Side-chain replacements in a helical minibinder against endoribonuclease YbeY

The chemical problem at this site on endoribonuclease YbeY from Mycoplasmatota was to cover a mixed surface with a small helical protein. Exposed β-strands presented amides, carboxylates and backbone hydrogen-bonding groups, while neighbouring loops and helices added leucine, methionine and phenylalanine side chains. A binder had to bury the nonpolar patches without stranding the polar groups between them. All structures and binding outcomes described here were computed, and none rests on an experimental measurement.

Target sequence: MENNLNLCNQTNYRFRYKKDFQNILDEIALFFKEKLPLELDLNIVDNILIKKISKQYYKKDKETDVLSFPSELANMKNALGFFHIGEIFLNYEKVILQAKEYNHSLKREFCYLFTHGIIHLYGYDHVKENEAKEMNAIVESIMQKLNIKRRK

Starting design, a 65-residue minibinder: NPELAALERLAARLQFRLDILGGQIEASGGRDPEVIDNYESFQSRHDRIEAAADQLRREIARAAQ

The two are predicted to dock like this:
């Protein structure tokens, strides 16, 4: 079973973590015991574009690190033969600032936000609202399993 | 049909991404294997979504007979 990460980099930033993100998607599929291949759309964006997207969909004109949109096709997964979980917009400019602020590597910060974004998408289909602590534990367990450490 | 509409909306978004990635392939002269990989991934997904939409259109047409 092959999970698919569909990457579109809408910036000039040299994004280097596609393989790490594929590994994260694979670990998420194992964690949730998924029986269908996962499909996820990932967009690398900047402050300008994510602010525009946030204003359009949330009516909020702000810069944020990640936006996650659940799939309209989740309830069709058996008919489709794959599970489209949704779409993530990841703001590389905010990630760089946050990695510096938290003294994390860029790899760690990108991977943390990506994983957290996927777990949020699961809250609409598999994971319920009582899970804030559980979400953090899931994210950290995936980071640990892939040897993606907090440190410097 | 709301399911067909959802498939058609996704197909349109995938086509928009293919246009972006296609431009990036041309800008790099076909020398960036990661962009080509990304284009092929979106193309494969677009093909699967179009096939699902076609199947659903046939089912809707058959039910109308």
């Amino acid at each position: 079973m092959e999970n698919n990460l569909n990457l579109c980099n809408q910036t000039n930033y040299r994004f280097r973590y596609k393989k790490d993100f594929q590994n994260i998607l694979d670990e998420i599929a194992l964690f949730f015991k998924e029986k269908l291949p996962l499909e996820l759309d990932l967009n690398i964006v900047d402050n300008i574009l994510i602010k525009k997207i946030s204003k359009q969909y949330y009516k909020k004109d702000k810069e944020t690190d990640v936006l996650s949109f659940p799939s309209e096709l989740a309830n069709m997964k058996n008919a489709l033969g794959f599970f489209h979980i949704g779409e993530i917009f990841l703001n590389y400019e905010k990630v760089i600032l946050q990695a510096k602020e938290y003294n994390h590597s860029l790899k760690r910060e990108f991977c943390y936000l990506f994983t957290h974004g996927i777990i949020h998408l699961y809250g609409y289909d598999h994971v319920k609202e009582n899970e804030a602590k559980e979400m953090n534990a899931i994210v950290e367990s995936i980071m640990q399993k892939l040897n993606i450490k907090r440190r410097k | 049909n709301p399911e067909l509409a959802a498939l058609e909306r996704l197909a349109a978004r995938l086509q928009f991404r293919l246009d972006i990635l296609g431009g990036q392939i041309e800008a790099s002269g076909g020398r960036d294997p990661e962009v080509i990989d990304n284009y092929e991934s979106f193309q494969s997904r677009h093909d699967r979504i179009e096939a699902a939409a076609d199947q659903l259109r046939r089912e809707i047409a058959r039910a109308a007979q």

In the starting model, binder helix 1 ran from target M76 and L73, past the acidic E72 and E87, to the target segment comprising C8, N9 and Q10. Binder helix 2 lay against target N6, L7 and C8 and extended toward target E39, D41 and F82. Each design carried a single replacement in the binder and was compared with the parent, meaning the best design at that point.

With L7H engineered into the binder, the target was predicted to find it a far looser partner. Binder L7, in helix 1, had packed against target L73 and M76, whereas the histidine design could not be placed on the target with confidence. A polar imidazole was probably a poor substitute for an aliphatic side chain between these nonpolar residues. The starting design remained the parent.

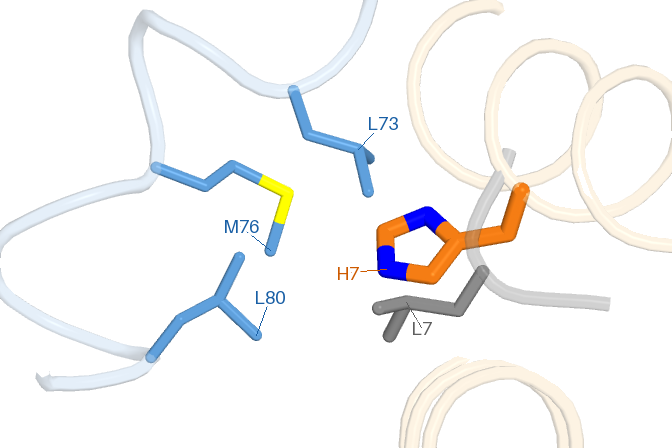
L7H beside target L73, M76 and L80, with the old side chain in gray, the new one in orange and target residues in blue, as in all close-ups. The close-ups each come from a single predicted structure, whose polar contacts are dashed; the text follows the consensus of the predictions, so the two can differ.

The computed effect of Q24E on binding was strongly detrimental. Binder Q24, farther along helix 1, had formed a hydrogen bond to the backbone of target N9, and with glutamate no reliable binding mode emerged. Glutamine can both donate and accept hydrogen bonds, while a charged carboxylate can only accept them. Loss of the donor, or the cost of bringing a charge against the backbone, could explain the result. Leaving the chain length unchanged was evidently not enough, and Q24 was retained.

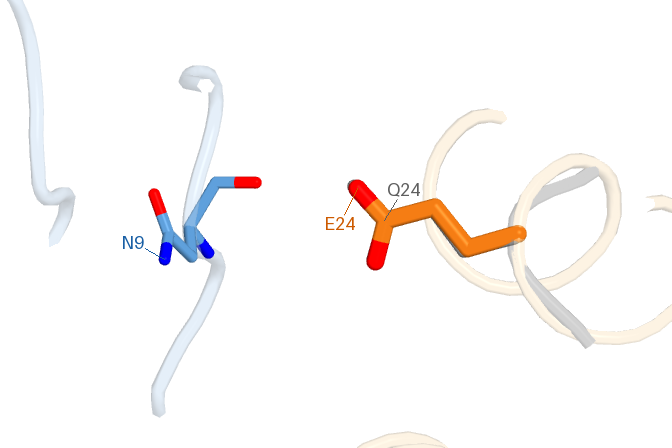
Q24E near target N9, with the variant superimposed on the parent's pose.

Given A12F, the design was expected to fall far short of the parent in binding the target. Binder A12, in helix 1, had made no persistent contact with the target, and the phenylalanine design had no well-defined placement. The contacts did not explain this loss, although a bulky ring in place of a helix-favoring alanine might have disturbed the binder itself. The replacement was discarded.

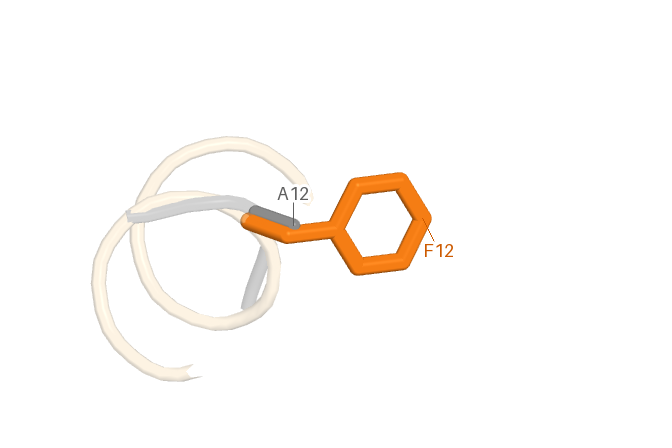
A12F superimposed on the parent's pose, with no target residue close enough to be drawn.

Predicted affinity for the target after E34Q was sharply reduced. Binder E34, in helix 2, had only grazed target L7, F15 and K18, yet the amide version left the position of the binder uncertain. Because glutamine preserves the shape of glutamate, the missing charge was the likeliest cause. It might have attracted target K18 at a distance or stabilized the start of its own helix, but such faint contacts established neither explanation. E34 was kept.

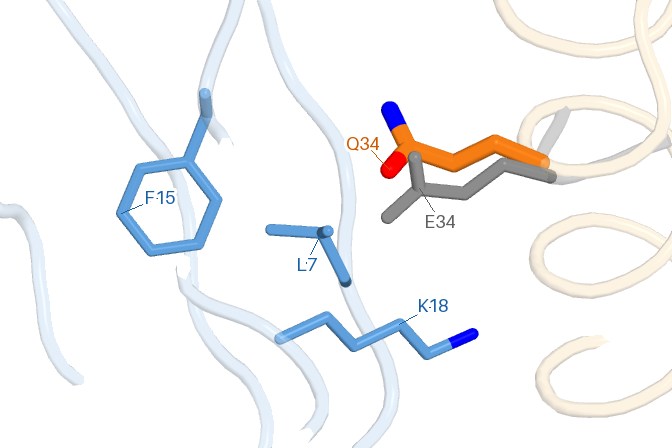
E34Q near target L7, F15 and K18, with the variant overlaid on the parent's pose.

When L21Q was introduced, the binder was modelled as a much weaker partner for the target. Binder L21, in helix 1, had rested on target C8, and the glutamine design yielded no trustworthy complex. A cysteine side chain is largely nonpolar and offers little to an amide, so the replacement probably exchanged useful hydrophobic cover for a poorly satisfied polar group. The parent was unchanged.

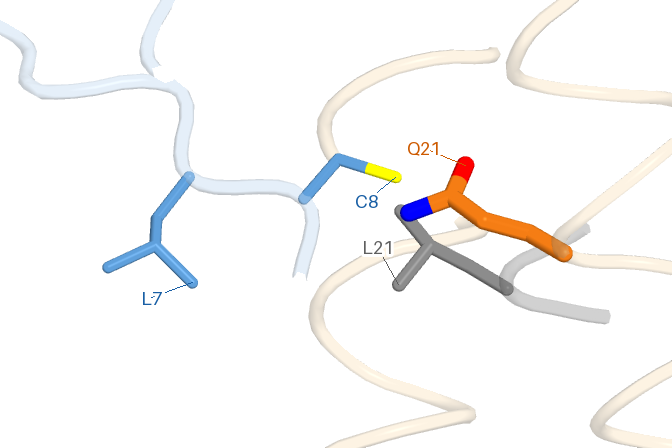
L21Q beside target L7 and C8.

The effect of E3D on binding was predicted to be favorable. Binder E3, near the beginning of helix 1, had packed against target M76, and aspartate maintained that contact with the same charge and one methylene group fewer. No new interaction accounted for the gain. The shorter side chain may have paid a smaller entropic price on binding, or suited the first turn of the helix. The E3D design became the parent.

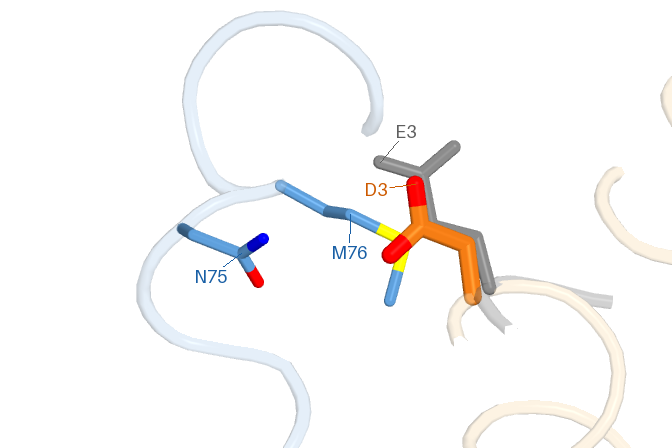
E3D beside target N75 and M76.

Carrying I20V, the next design was expected to bind the target less well than the parent. Binder I20, in helix 1, had reached both C8 and Q10 of the target, whereas valine reached C8 alone. Both side chains are nonpolar and β-branched, so the additional carbon of isoleucine appeared to matter by extending the packing to Q10. Isoleucine was retained.

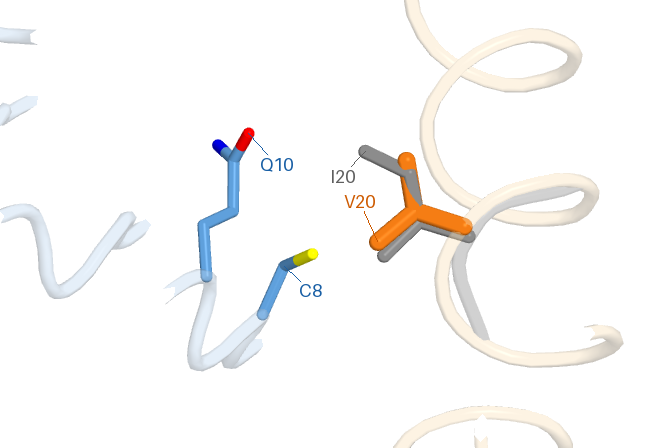
I20V beside target C8 and Q10.

Computed affinity after S41R was greatly reduced. Binder S41, in helix 2, had formed a hydrogen bond with target N6, and the arginine design found no dependable position on the target. A hydrogen bond from so short a side chain implied that the helix approached the target strand closely here, probably leaving too little room for a long, charged residue. The replacement was not carried forward.

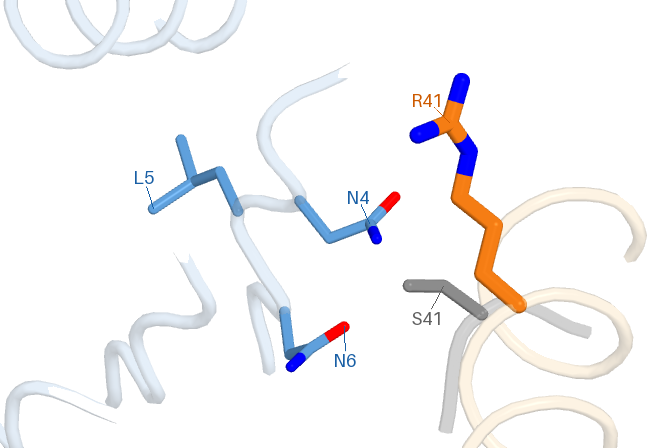
S41R beside target N4, L5 and N6.

Once I49R was built into the binder, the target was predicted to hold it far more loosely. Binder I49, farther along helix 2, had packed on the loop residue F82 of the target, and with arginine the arrangement of the complex was left in doubt. Although arginine can stack on aromatic rings and target E39 lay nearby, these opportunities apparently did not compensate for losing a compact hydrophobic contact. I49 stayed in place.

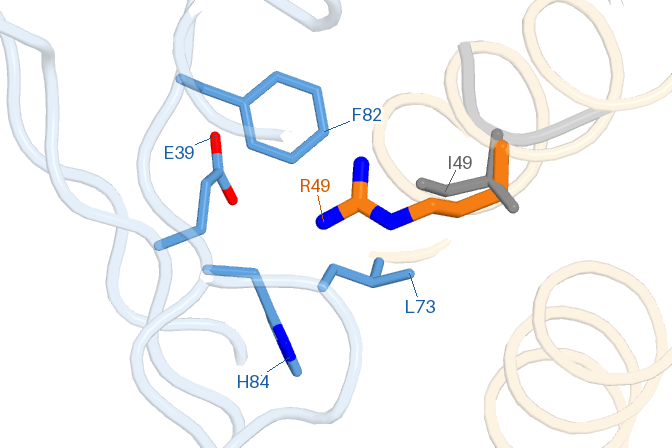
I49R near target E39, L73, F82 and H84, with the variant superimposed on the parent's pose.

The modelled effect of E34M on binding was severely detrimental. Methionine might have developed the marginal contacts of binder E34 with target L7 and F15 into hydrophobic packing, but no convincing complex was obtained. A polar and a nonpolar neutral residue had thus given the same outcome, which strengthened the inference that the negative charge mattered without revealing how. Glutamate was again kept.

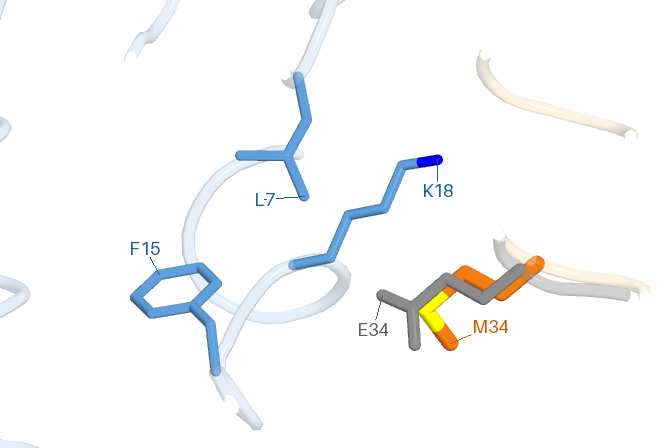
E34M near target L7, F15 and K18, with the variant overlaid on the parent's pose.

Given R17N, the design was expected to surpass the parent by a wide margin in binding the target. Binder R17, in the middle of helix 1, had packed against target C8 and N43, hydrogen-bonded to N43 and formed a salt bridge with target E87. Asparagine preserved only the packing on C8, while binder F42 gained a contact with target D41. The arginine may have cost more in crowding and desolvation than its polar interactions repaid, and its removal may have let helix 2 settle against the target. Binder R13 also remained available to pair with target E87. This design, containing E3D and R17N, became the parent.

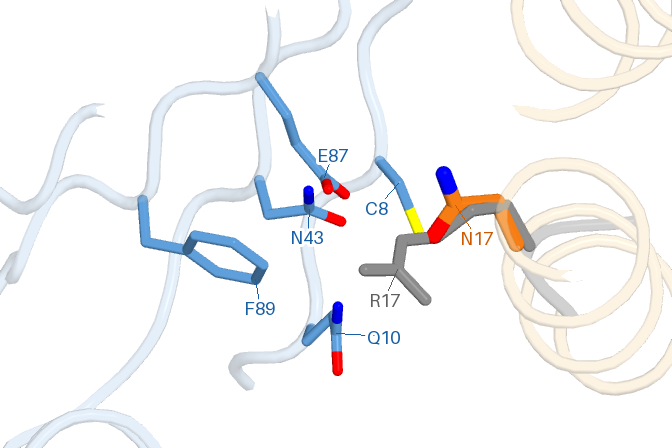
R17N beside target C8, Q10, N43, E87 and F89.

Affinity for the target after R13L was predicted to be much lower. Binder R13, one turn from position 17, had formed a salt bridge with target E87, which leucine only brushed. Binder F42 also lost its contact with target D41, and a new contact between binder R45 and target H84 did not make up the difference. With R17 already gone, the replacement probably left the E87 carboxylate next to the interface without a counter-charge. R13 was retained.

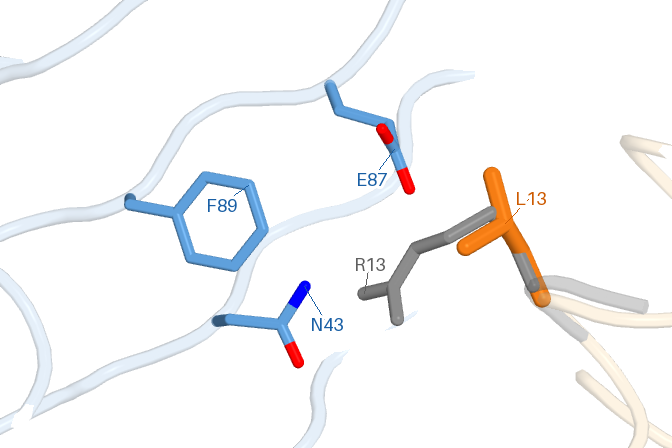
R13L beside target N43, E87 and F89.

With F42A in place, the target was expected to find the binder a looser partner. The ring of binder F42, in helix 2, had spread across target N6, L7, C8 and D41, whereas alanine made only a glancing contact with N6. Binder N17 acquired a hydrogen bond to target N43, but this apparently could not offset the lost packing over the strands. The design was set aside.

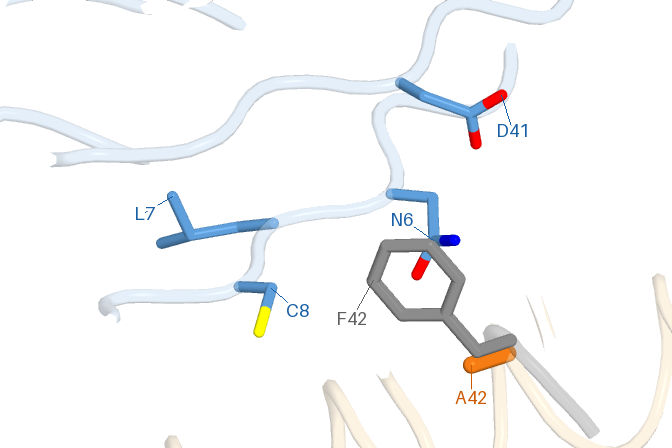
F42A beside target N6, L7, C8 and D41.

The predicted effect of F42T on binding was also detrimental. Like alanine, threonine scarcely reached target N6 and gave up the contacts with target L7, C8 and D41, and the hydrogen bond from binder N17 to target N43 appeared again. Neither a β-branch nor a hydroxyl group restored what the ring had provided, suggesting that this position needed a broad nonpolar surface. The parent kept F42.

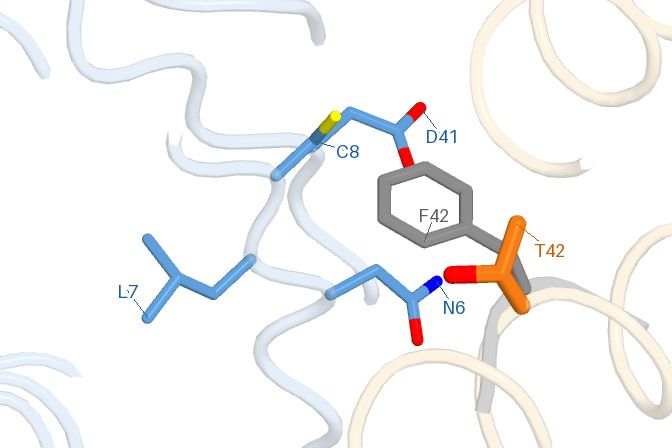
F42T beside target N6, L7, C8 and D41.

Given N17T, the design was expected to bind far more weakly than the parent. Threonine packed on target C8, as binder N17 had, and binder R13 added packing against target E87, but binder F42 lost its contact with target D41. These modest shifts did not fully explain so large a loss. The benefit of R17N evidently involved more than shortening the side chain, and β-branching close to the helix backbone may have hindered the fit that asparagine allowed. N17 was preserved.

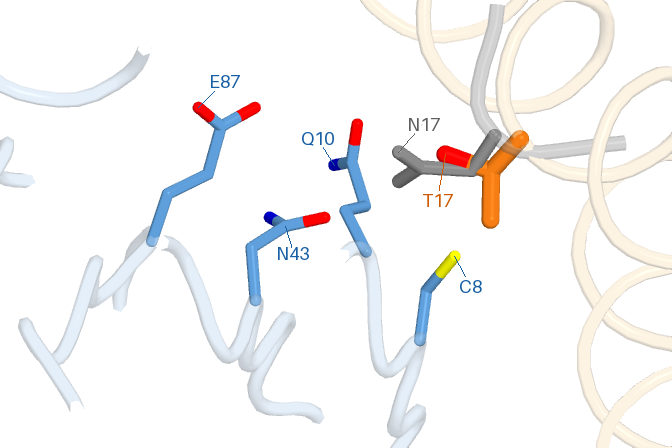
N17T beside target C8, Q10, N43 and E87.

Predicted affinity for the target after R45S was improved. In the parent, binder R45 in helix 2 had packed against target E39 and F82 and formed a salt bridge with E39. Serine instead made hydrogen bonds with target N4, N6 and E39. A small hydroxyl group seemed to suit this cluster of polar strand residues better than a long, flexible cation, particularly as binder R48 still supplied a salt bridge to target E39. R45S joined E3D and R17N in the new parent.

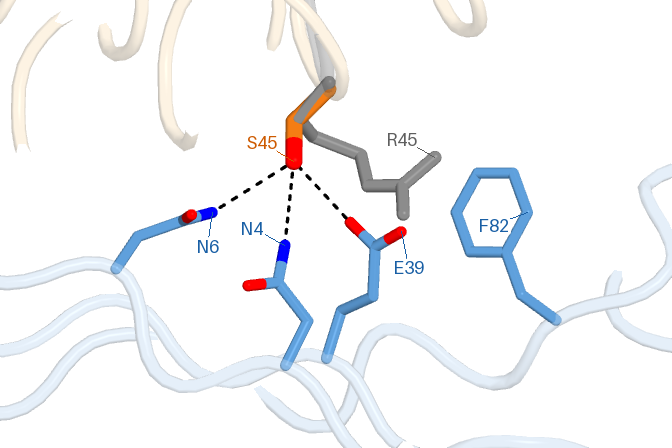
R45S beside target N4, N6, E39 and F82.

When N38D was engineered into the binder, it was modelled as an essentially unchanged partner for the target. Binder N38, in helix 2, had packed on target L7 and formed hydrogen bonds with the L7 backbone and with target K18. Aspartate kept the packing and formed a salt bridge with K18, but lost the backbone hydrogen bond. The gain and the loss probably offset each other, and the parent was left as it stood.

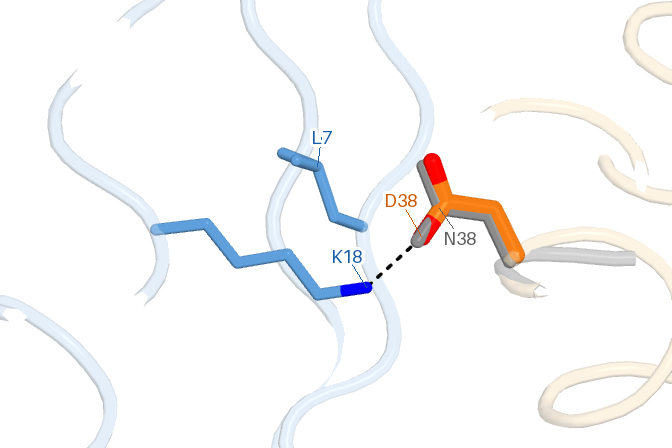
N38D beside target L7 and K18.

The best design overall therefore combined E3D, R17N and R45S. It was predicted to bind far better than the starting design, and its interface was modelled with confidence.

Final design: NPDLAALERLAARLQFNLDILGGQIEASGGRDPEVIDNYESFQSSHDRIEAAADQLRREIARAAQ

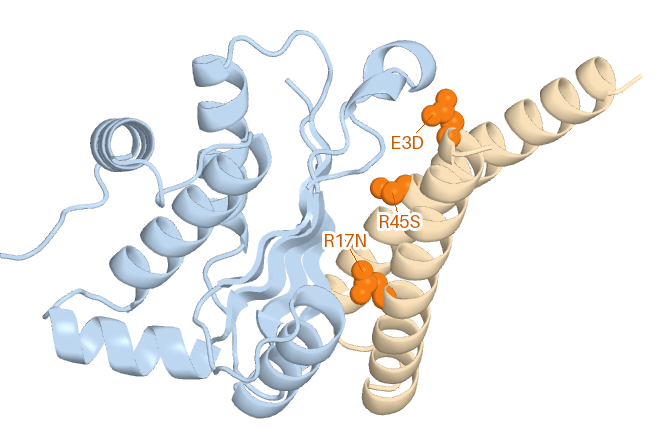
The whole final complex, with the target in pale blue, the binder in pale orange and the side chains that differ from the starting design as orange spheres.

Taken together, the predictions favored a binder that covered the target's nonpolar patches with hydrophobic side chains of sufficient size. Binder L7 served target L73 and M76, binder I20 and L21 covered target C8, binder F42 spanned target N6, L7, C8 and D41, and binder I49 met target F82. Polar or charged residues at binder positions 7, 21 and 49 were disfavored, as were smaller ones at 20 and 42.

Against the polar strands, the predictions favored compact, neutral side chains, namely asparagine at binder position 17 and serine at 41 and 45. Arginine was the poorer choice at each of these, and threonine was no substitute at 17. Glutamine was preferred to glutamate at binder position 24, facing the backbone of target N9, while either asparagine or aspartate suited position 38 beside target K18. Charge was favored at particular places: arginine at binder position 13 for target E87, glutamate at 34, and aspartate over glutamate at 3. Binder R9 and R48 paired with target E72 and E39, and binder L10 packed on target L73 and H84, although these positions were never varied. Finally, the predictions argued against adding bulk at binder position 12 or removing the charge at 34, even though both lay largely outside the interface.